# Minibinder design against a CENP-V/GFA domain-containing protein

Target sequence: MIKQVGDTQIREKHLASCHCGAVVLELYLPNGIVNPRRCNCSMCRRRGAIAASVPLAGLKILKGQDALRQYQFNTCTAKHFFCGNCGIYTHHQRRSNPAEFGYNLGCLEGVDPFLLGEIPVCDGVNHPSDHKATPTN

Starting binder: QLTLAEILLEMDVTDPSVQAFIRNFVRNVGSPGAERLFRRLKATTDPAEKRRLIEELAEYDDQDFQ

Modelled complex:
Amino acid sequence: MIKQVGDTQIREKHLASCHCGAVVLELYLPNGIVNPRRCNCSMCRRRGAIAASVPLAGLKILKGQDALRQYQFNTCTAKHFFCGNCGIYTHHQRRSNPAEFGYNLGCLEGVDPFLLGEIPVCDGVNHPSDHKATPTN
Amino acid sequence: QLTLAEILLEMDVTDPSVQAFIRNFVRNVGSPGAERLFRRLKATTDPAEKRRLIEELAEYDDQDFQ
């Protein structure tokens, strides 16, 4: 878990937003950034985001519910949300762990994701559990 | 759903993460007026002035200037 990135302390209630400001989230992060990761699957390779995890109850949409759009692919089980105005991915529903959202660390206000150090890469191309429920991200 | 004013009034605007949020909003608005309001907001210690500045700044948050 990460409680500070550069000069930015991770607040217990921390704002995240898309680029244009239409979508604003409040994240409940009492343990800071938890499970920061990249993925090499076809979606994540194109999107390039570092994701982290938060319980469902720890993500509130403060503003912009009507601007959010969703995308699903393959088995159509994980929903990926993005701002319909600026296109920025904000969060996604985790299929493998339905008690959690993933969120885009790049949206976390005041946090420079290039200061996070080494971030593990999940194998989304050849993951053995792609045929069954996976304990991944 | 909350308005921008409601969000900012609940926040500590001296917090660097909140300032980063406001800075991005002001950049997207692209108005010298919003830039001046943000500068005053960073400098004020008066709660009444802070509230007024937040409310004025949030008036830029409508569909016509985004």

All structures and binding outcomes here came from computation, and none was measured.

## The binder's N-terminus and helix 2

The first variant had valine in place of the binder's Gln1, phenylalanine in place of Leu2 and leucine in place of Phe21. Put simply, it was predicted to stick far less tightly than the starting design, which remained the template. Originally, Gln1 and Leu2 hydrogen-bonded to the target's backbone, and Phe21, in helix 2, rested on the target's Leu15, Ser17, Val24 and Glu109. The variant could not be placed reliably, and no single mutation could be blamed.

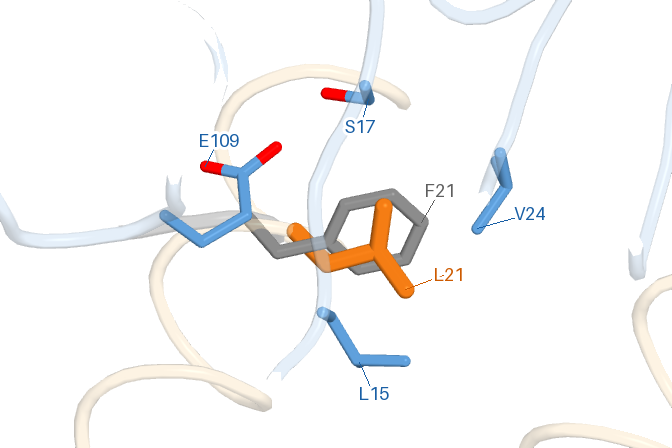
Leucine (orange) in place of binder Phe21 (gray), with target Leu15, Ser17, Val24 and Glu109 (blue). Each close-up shows one of several predicted models, with close polar atoms joined by dashes; some don't hold up in repeat predictions, and the text doesn't count them.

With methionine alone in place of Phe21, predicted binding was greatly diminished. No dependable pose emerged, but a flexible chain may have been a poor substitute for a flat ring against the target's Leu15 and Val24.

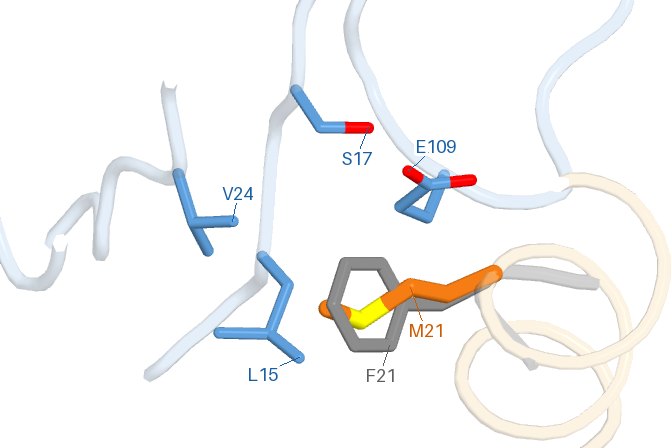
Methionine in place of binder Phe21, with target Leu15, Ser17, Val24 and Glu109.

Tryptophan in place of Leu4, tyrosine in place of Ser17 and glutamine in place of Asn28 were together very detrimental to modelled binding. In the template, Leu4 grazed the target's Lys63, Ser17 lay against its His14 and Glu109, and Asn28 hydrogen-bonded to its backbone at His19 and Cys20. All three replacements were larger, but an uncertain pose left crowding as only a guess.

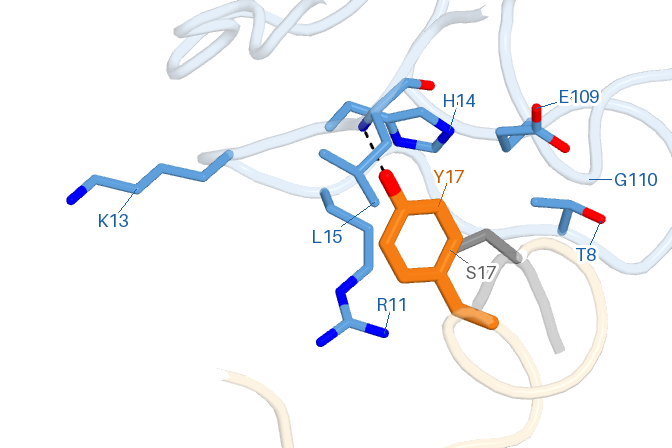
Tyrosine in place of binder Ser17, with target residues including His14, Leu15 and Glu109.

With serine in place of Asn28, predicted affinity came out behind the template's. Serine may have been too short to reach the target's His19 and Cys20 backbone, though no trustworthy pose confirmed this.

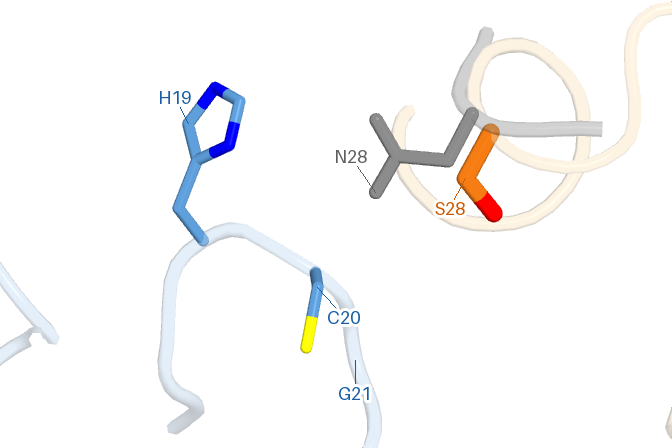
Serine in place of binder Asn28, with target His19, Cys20 and Gly21.

## Around the target's Lys63, Val24 and His19

Valine in place of Gln1, now alone, made the binder stick less tightly in the prediction. Gln1, in the N-terminal loop, had hydrogen-bonded to the target's Gly64 and Gln65 backbone. Valine's position was unresolved, but its side chain offered no polar group for such bonds.

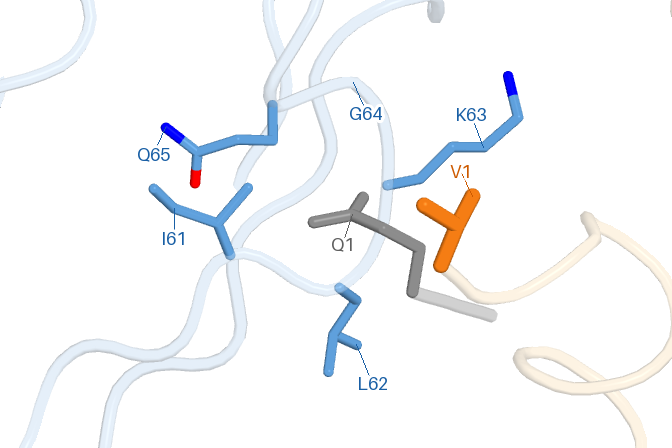
Valine in place of binder Gln1, with target Lys63, Gly64 and Gln65.

Leucine in place of Ile7 diminished computed binding. From helix 1, Ile7 had nestled against the target's Leu15, Val24, Leu62 and Lys63. The variant's placement was unclear, but since the two side chains are equal in size, branching probably mattered.

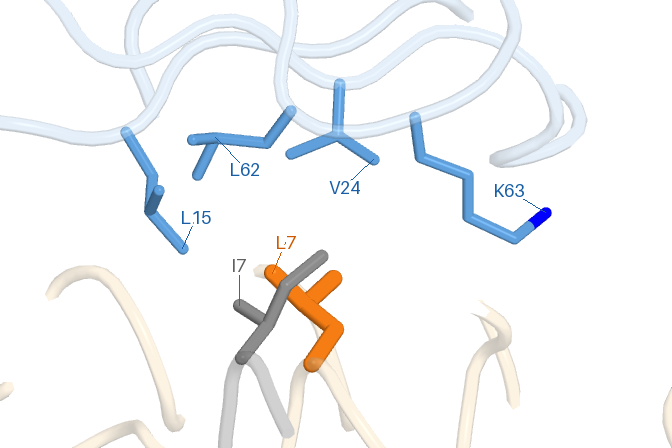
Leucine in place of binder Ile7, with target Leu15, Val24, Leu62 and Lys63.

For predicted binding, threonine in place of Asn24 was highly detrimental. Asn24, in helix 2, had hydrogen-bonded to the target's His19 backbone. No reliable complex was obtained, though threonine's hydroxyl, held close to the helix, may have lacked the reach.

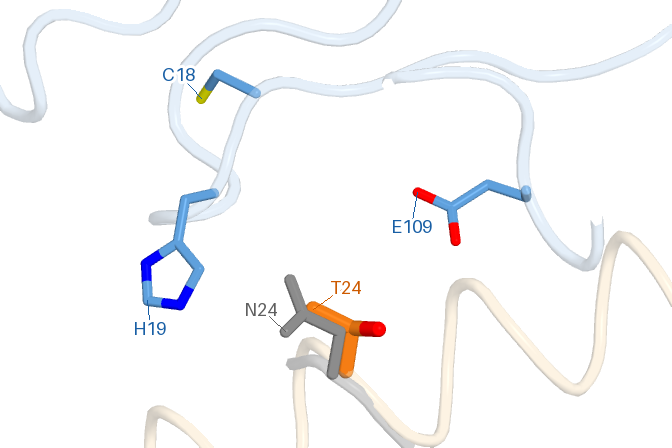
Threonine in place of binder Asn24, with target Cys18, His19 and Glu109.

With glutamate in place of Leu4, expected affinity fell far behind the template's. Leu4 had only brushed the target's Lys63, and the variant had no credible pose, so contacts did not explain the loss. Leucine may have been supporting the binder's own fold from helix 1.

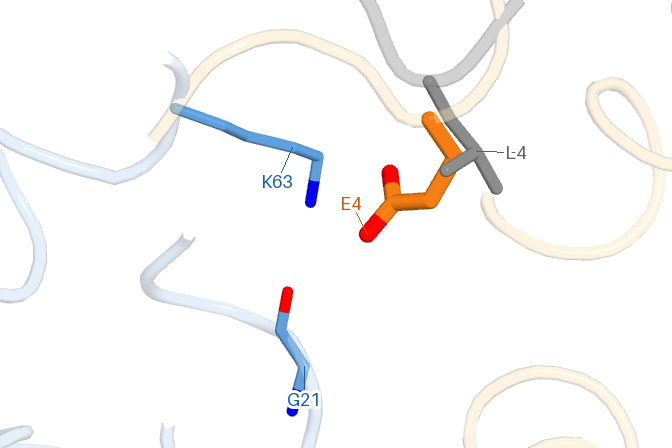
Glutamate in place of binder Leu4, with the variant overlaid on the earlier design's pose beside target Gly21 and Lys63.

Put simply, tyrosine in place of Phe21 made the modelled binder stick far less tightly. Again the pose was uncertain. Tyrosine adds only a hydroxyl, which may have been hard to accommodate near the target's Leu15 and Val24. Together with the methionine result, this suggested a need for both phenylalanine's shape and its nonpolar character.

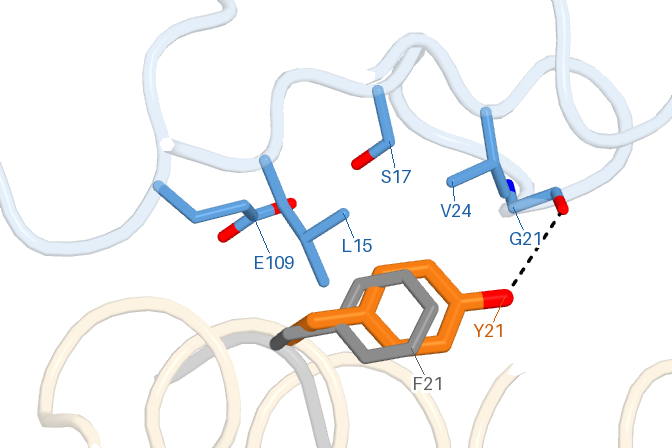
Tyrosine in place of binder Phe21, with target Leu15, Ser17, Val24 and Glu109.

## The target's Lys13–Ser17 strand and neighboring loops

With tryptophan in place of Met11, predicted binding was greatly enhanced, and this variant became the template. From the loop after helix 1, methionine had touched only the target's Leu15, whereas tryptophan spread across Lys13, His14, Leu15 and Glu26. Its broad ring probably covered more strand surface, including the nonpolar stems of the charged residues. That apparently outweighed two losses: the binder's Ser17 left the target's Glu109, and Asn28 gave up its bond to the target's Cys20.

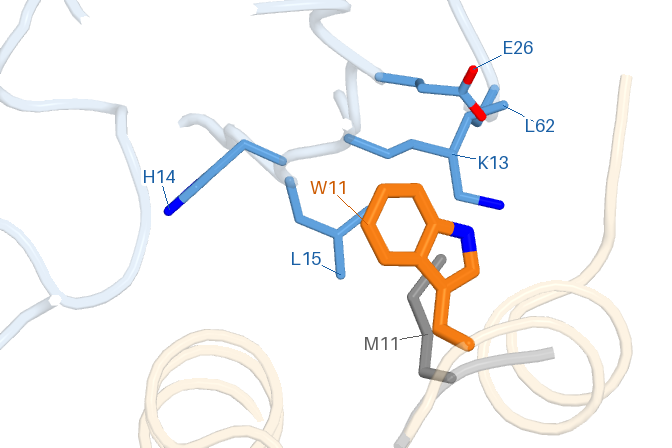
Tryptophan in place of binder Met11, with target Lys13, His14, Leu15 and Glu26.

Histidine in place of Asn24, arginine in place of Lys42 and proline in place of Gln63 were jointly beneficial to computed binding, and all three were carried forward. His24 kept the bond to the target's His19 backbone, added hydrogen bonds to its Ser17 and Glu109, and lay against His19 and Glu109. Meanwhile, the binder's Phe21 lost touch with the target's Ser17.

Binder positions 42, in helix 3, and 63, in a loop, made no lasting target contact before or after. Histidine's ring, able to donate and accept hydrogen bonds, was a plausible source of the gain, but it was never tested alone.

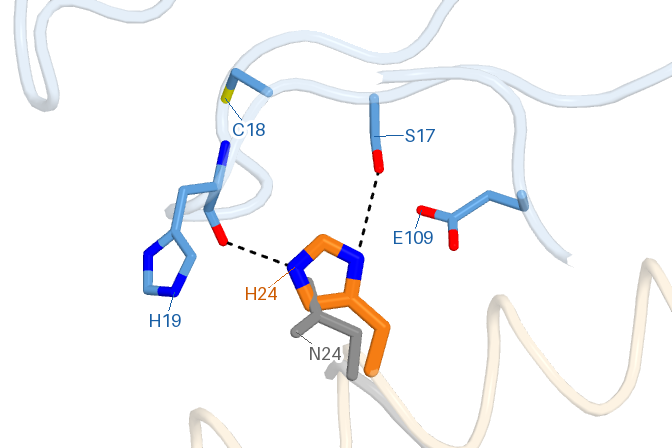
Histidine in place of binder Asn24, with target Ser17, Cys18, His19 and Glu109.

## The target's Lys63, Leu62 and Arg11

With tryptophan in place of Asp61, predicted affinity came out far behind the template's. Asp61, in helix 4, had formed a salt bridge with the target's Lys63, while tryptophan leaned on the target's Cys20 and Gly21 instead. The binder's Phe21 regained the target's Ser17, but His24 lost its hydrogen bond to the target's Glu109. The added packing seemed poor compensation for the lost polar pairings.

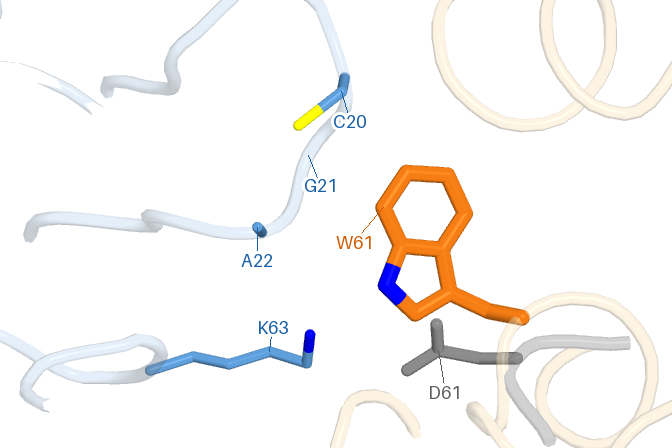
Tryptophan in place of binder Asp61, with target Cys20, Gly21, Ala22 and Lys63.

Valine in place of Ile7 made the binder stick far less tightly in the model. One carbon smaller, valine kept only the target's Leu62, losing Leu15, Val24 and Lys63. The binder's Leu4, Pro16 and Ser17 picked up contacts, but the Asp15 salt bridge to the target's Arg11 and the His24 bond to its Glu109 disappeared. An underfilled patch may have let the binder shift. With the leucine result, this pointed to both length and branching.

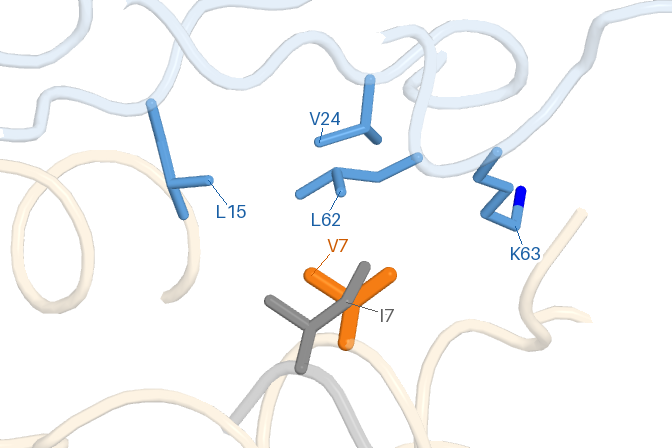
Valine in place of binder Ile7, with target Leu15, Val24, Leu62 and Lys63.

Phenylalanine in place of Asp15 sharply diminished expected binding. This loop residue had formed a salt bridge with the target's Arg11, whereas phenylalanine merely rested against it. The binder's Trp11 gained the target's Leu62, and its Ser17 gained the target's His14 and a bond to the Leu15 backbone, but His24 again lost its Glu109 bond. Charge pairing seemed to suit Arg11 better than an aromatic ring did.

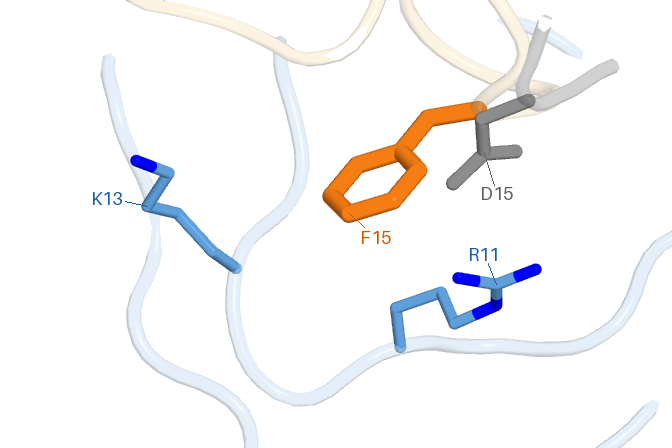
Phenylalanine in place of binder Asp15, with target Arg11 and Lys13.

Asparagine in place of Asp15, glutamine in place of Asn28 and asparagine in place of Asp61 were together strongly detrimental to predicted binding. Asn15 still touched the target's Arg11 and bonded to its Lys13 backbone, while Asn61 scarcely reached its Lys63. Gln28 kept the bond to the target's His19 backbone and added one to that side chain. The binder's Pro16 and Ser17 gained contacts, and His24 lost its Glu109 bond. Removing both salt bridges was a likely cause, consistent with the single aspartate mutations, although the three effects could not be separated.

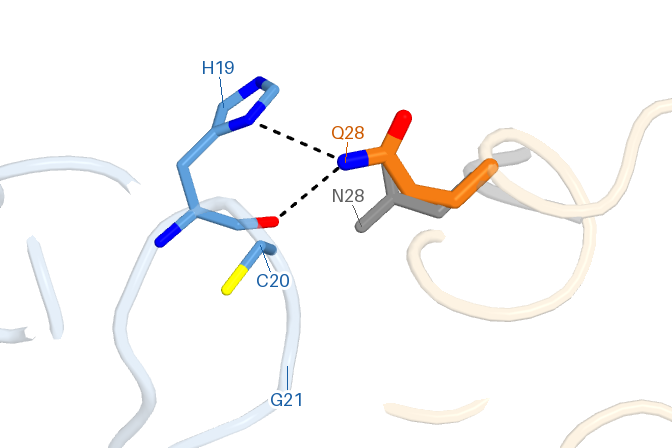
Glutamine in place of binder Asn28, with target His19, Cys20 and Gly21.

With methionine in place of Leu2, predicted affinity came out ahead of the template's, and the mutation was kept. The backbone-to-backbone hydrogen bond with the target's Leu62 persisted, and methionine also packed against that residue. Its longer, flexible side chain probably reached nonpolar surface that leucine had missed.

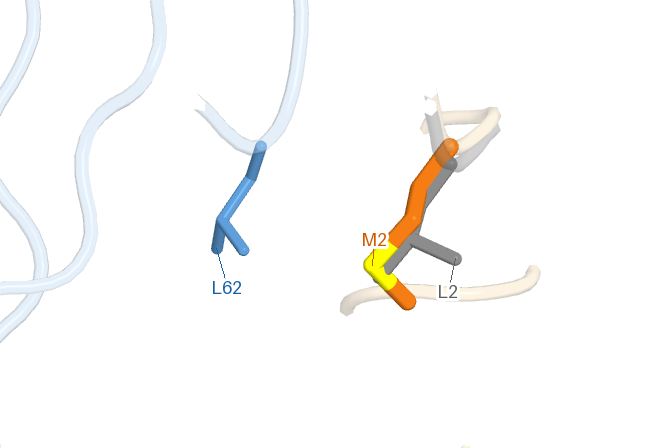
Methionine in place of binder Leu2, with target Leu62.

## What the target wanted from a binder

The best design overall carried Met2, Trp11, His24, Arg42 and Pro63. It was predicted to bind far better than the starting design, with a confidently modelled interface.

Its sequence: QMTLAEILLEWDVTDPSVQAFIRHFVRNVGSPGAERLFRRLRATTDPAEKRRLIEELAEYDDPDFQ

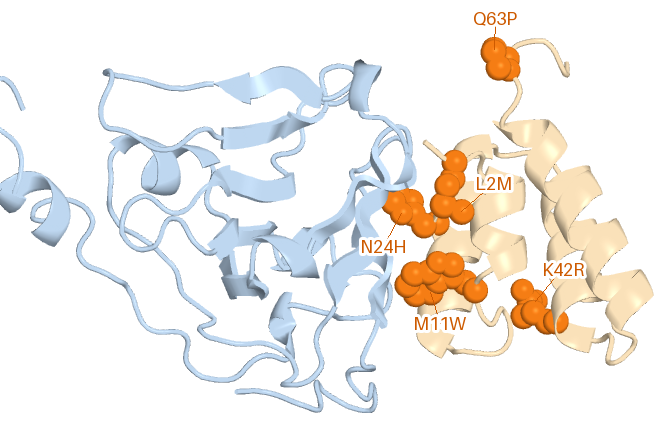
The whole final complex, with the target pale blue, the binder pale orange and side chains that differ from the start as orange spheres.

The predictions favored closely fitted hydrophobic side chains on the target's strands: isoleucine at binder position 7 and phenylalanine at 21 over Leu15 and Val24, tryptophan at 11 across Lys13 to Leu15 and Glu26, and methionine at 2 against Leu62.

Around these, they favored polar partners. Binder Gln1 and Asn28 bonded to the target's backbone, and Asp15 and Asp61 paired with its Arg11 and Lys63. Histidine at binder position 24 linked the target's Ser17, His19 and Glu109, though its benefit was seen only alongside two other mutations.

The predictions argued against even conservative swaps at binder positions 7 and 21, short side chains such as valine at 1, threonine at 24 or serine at 28, and glutamate at 4. They also disfavored trading either aspartate for an aromatic ring, since new packing did not appear to make up for a lost salt bridge.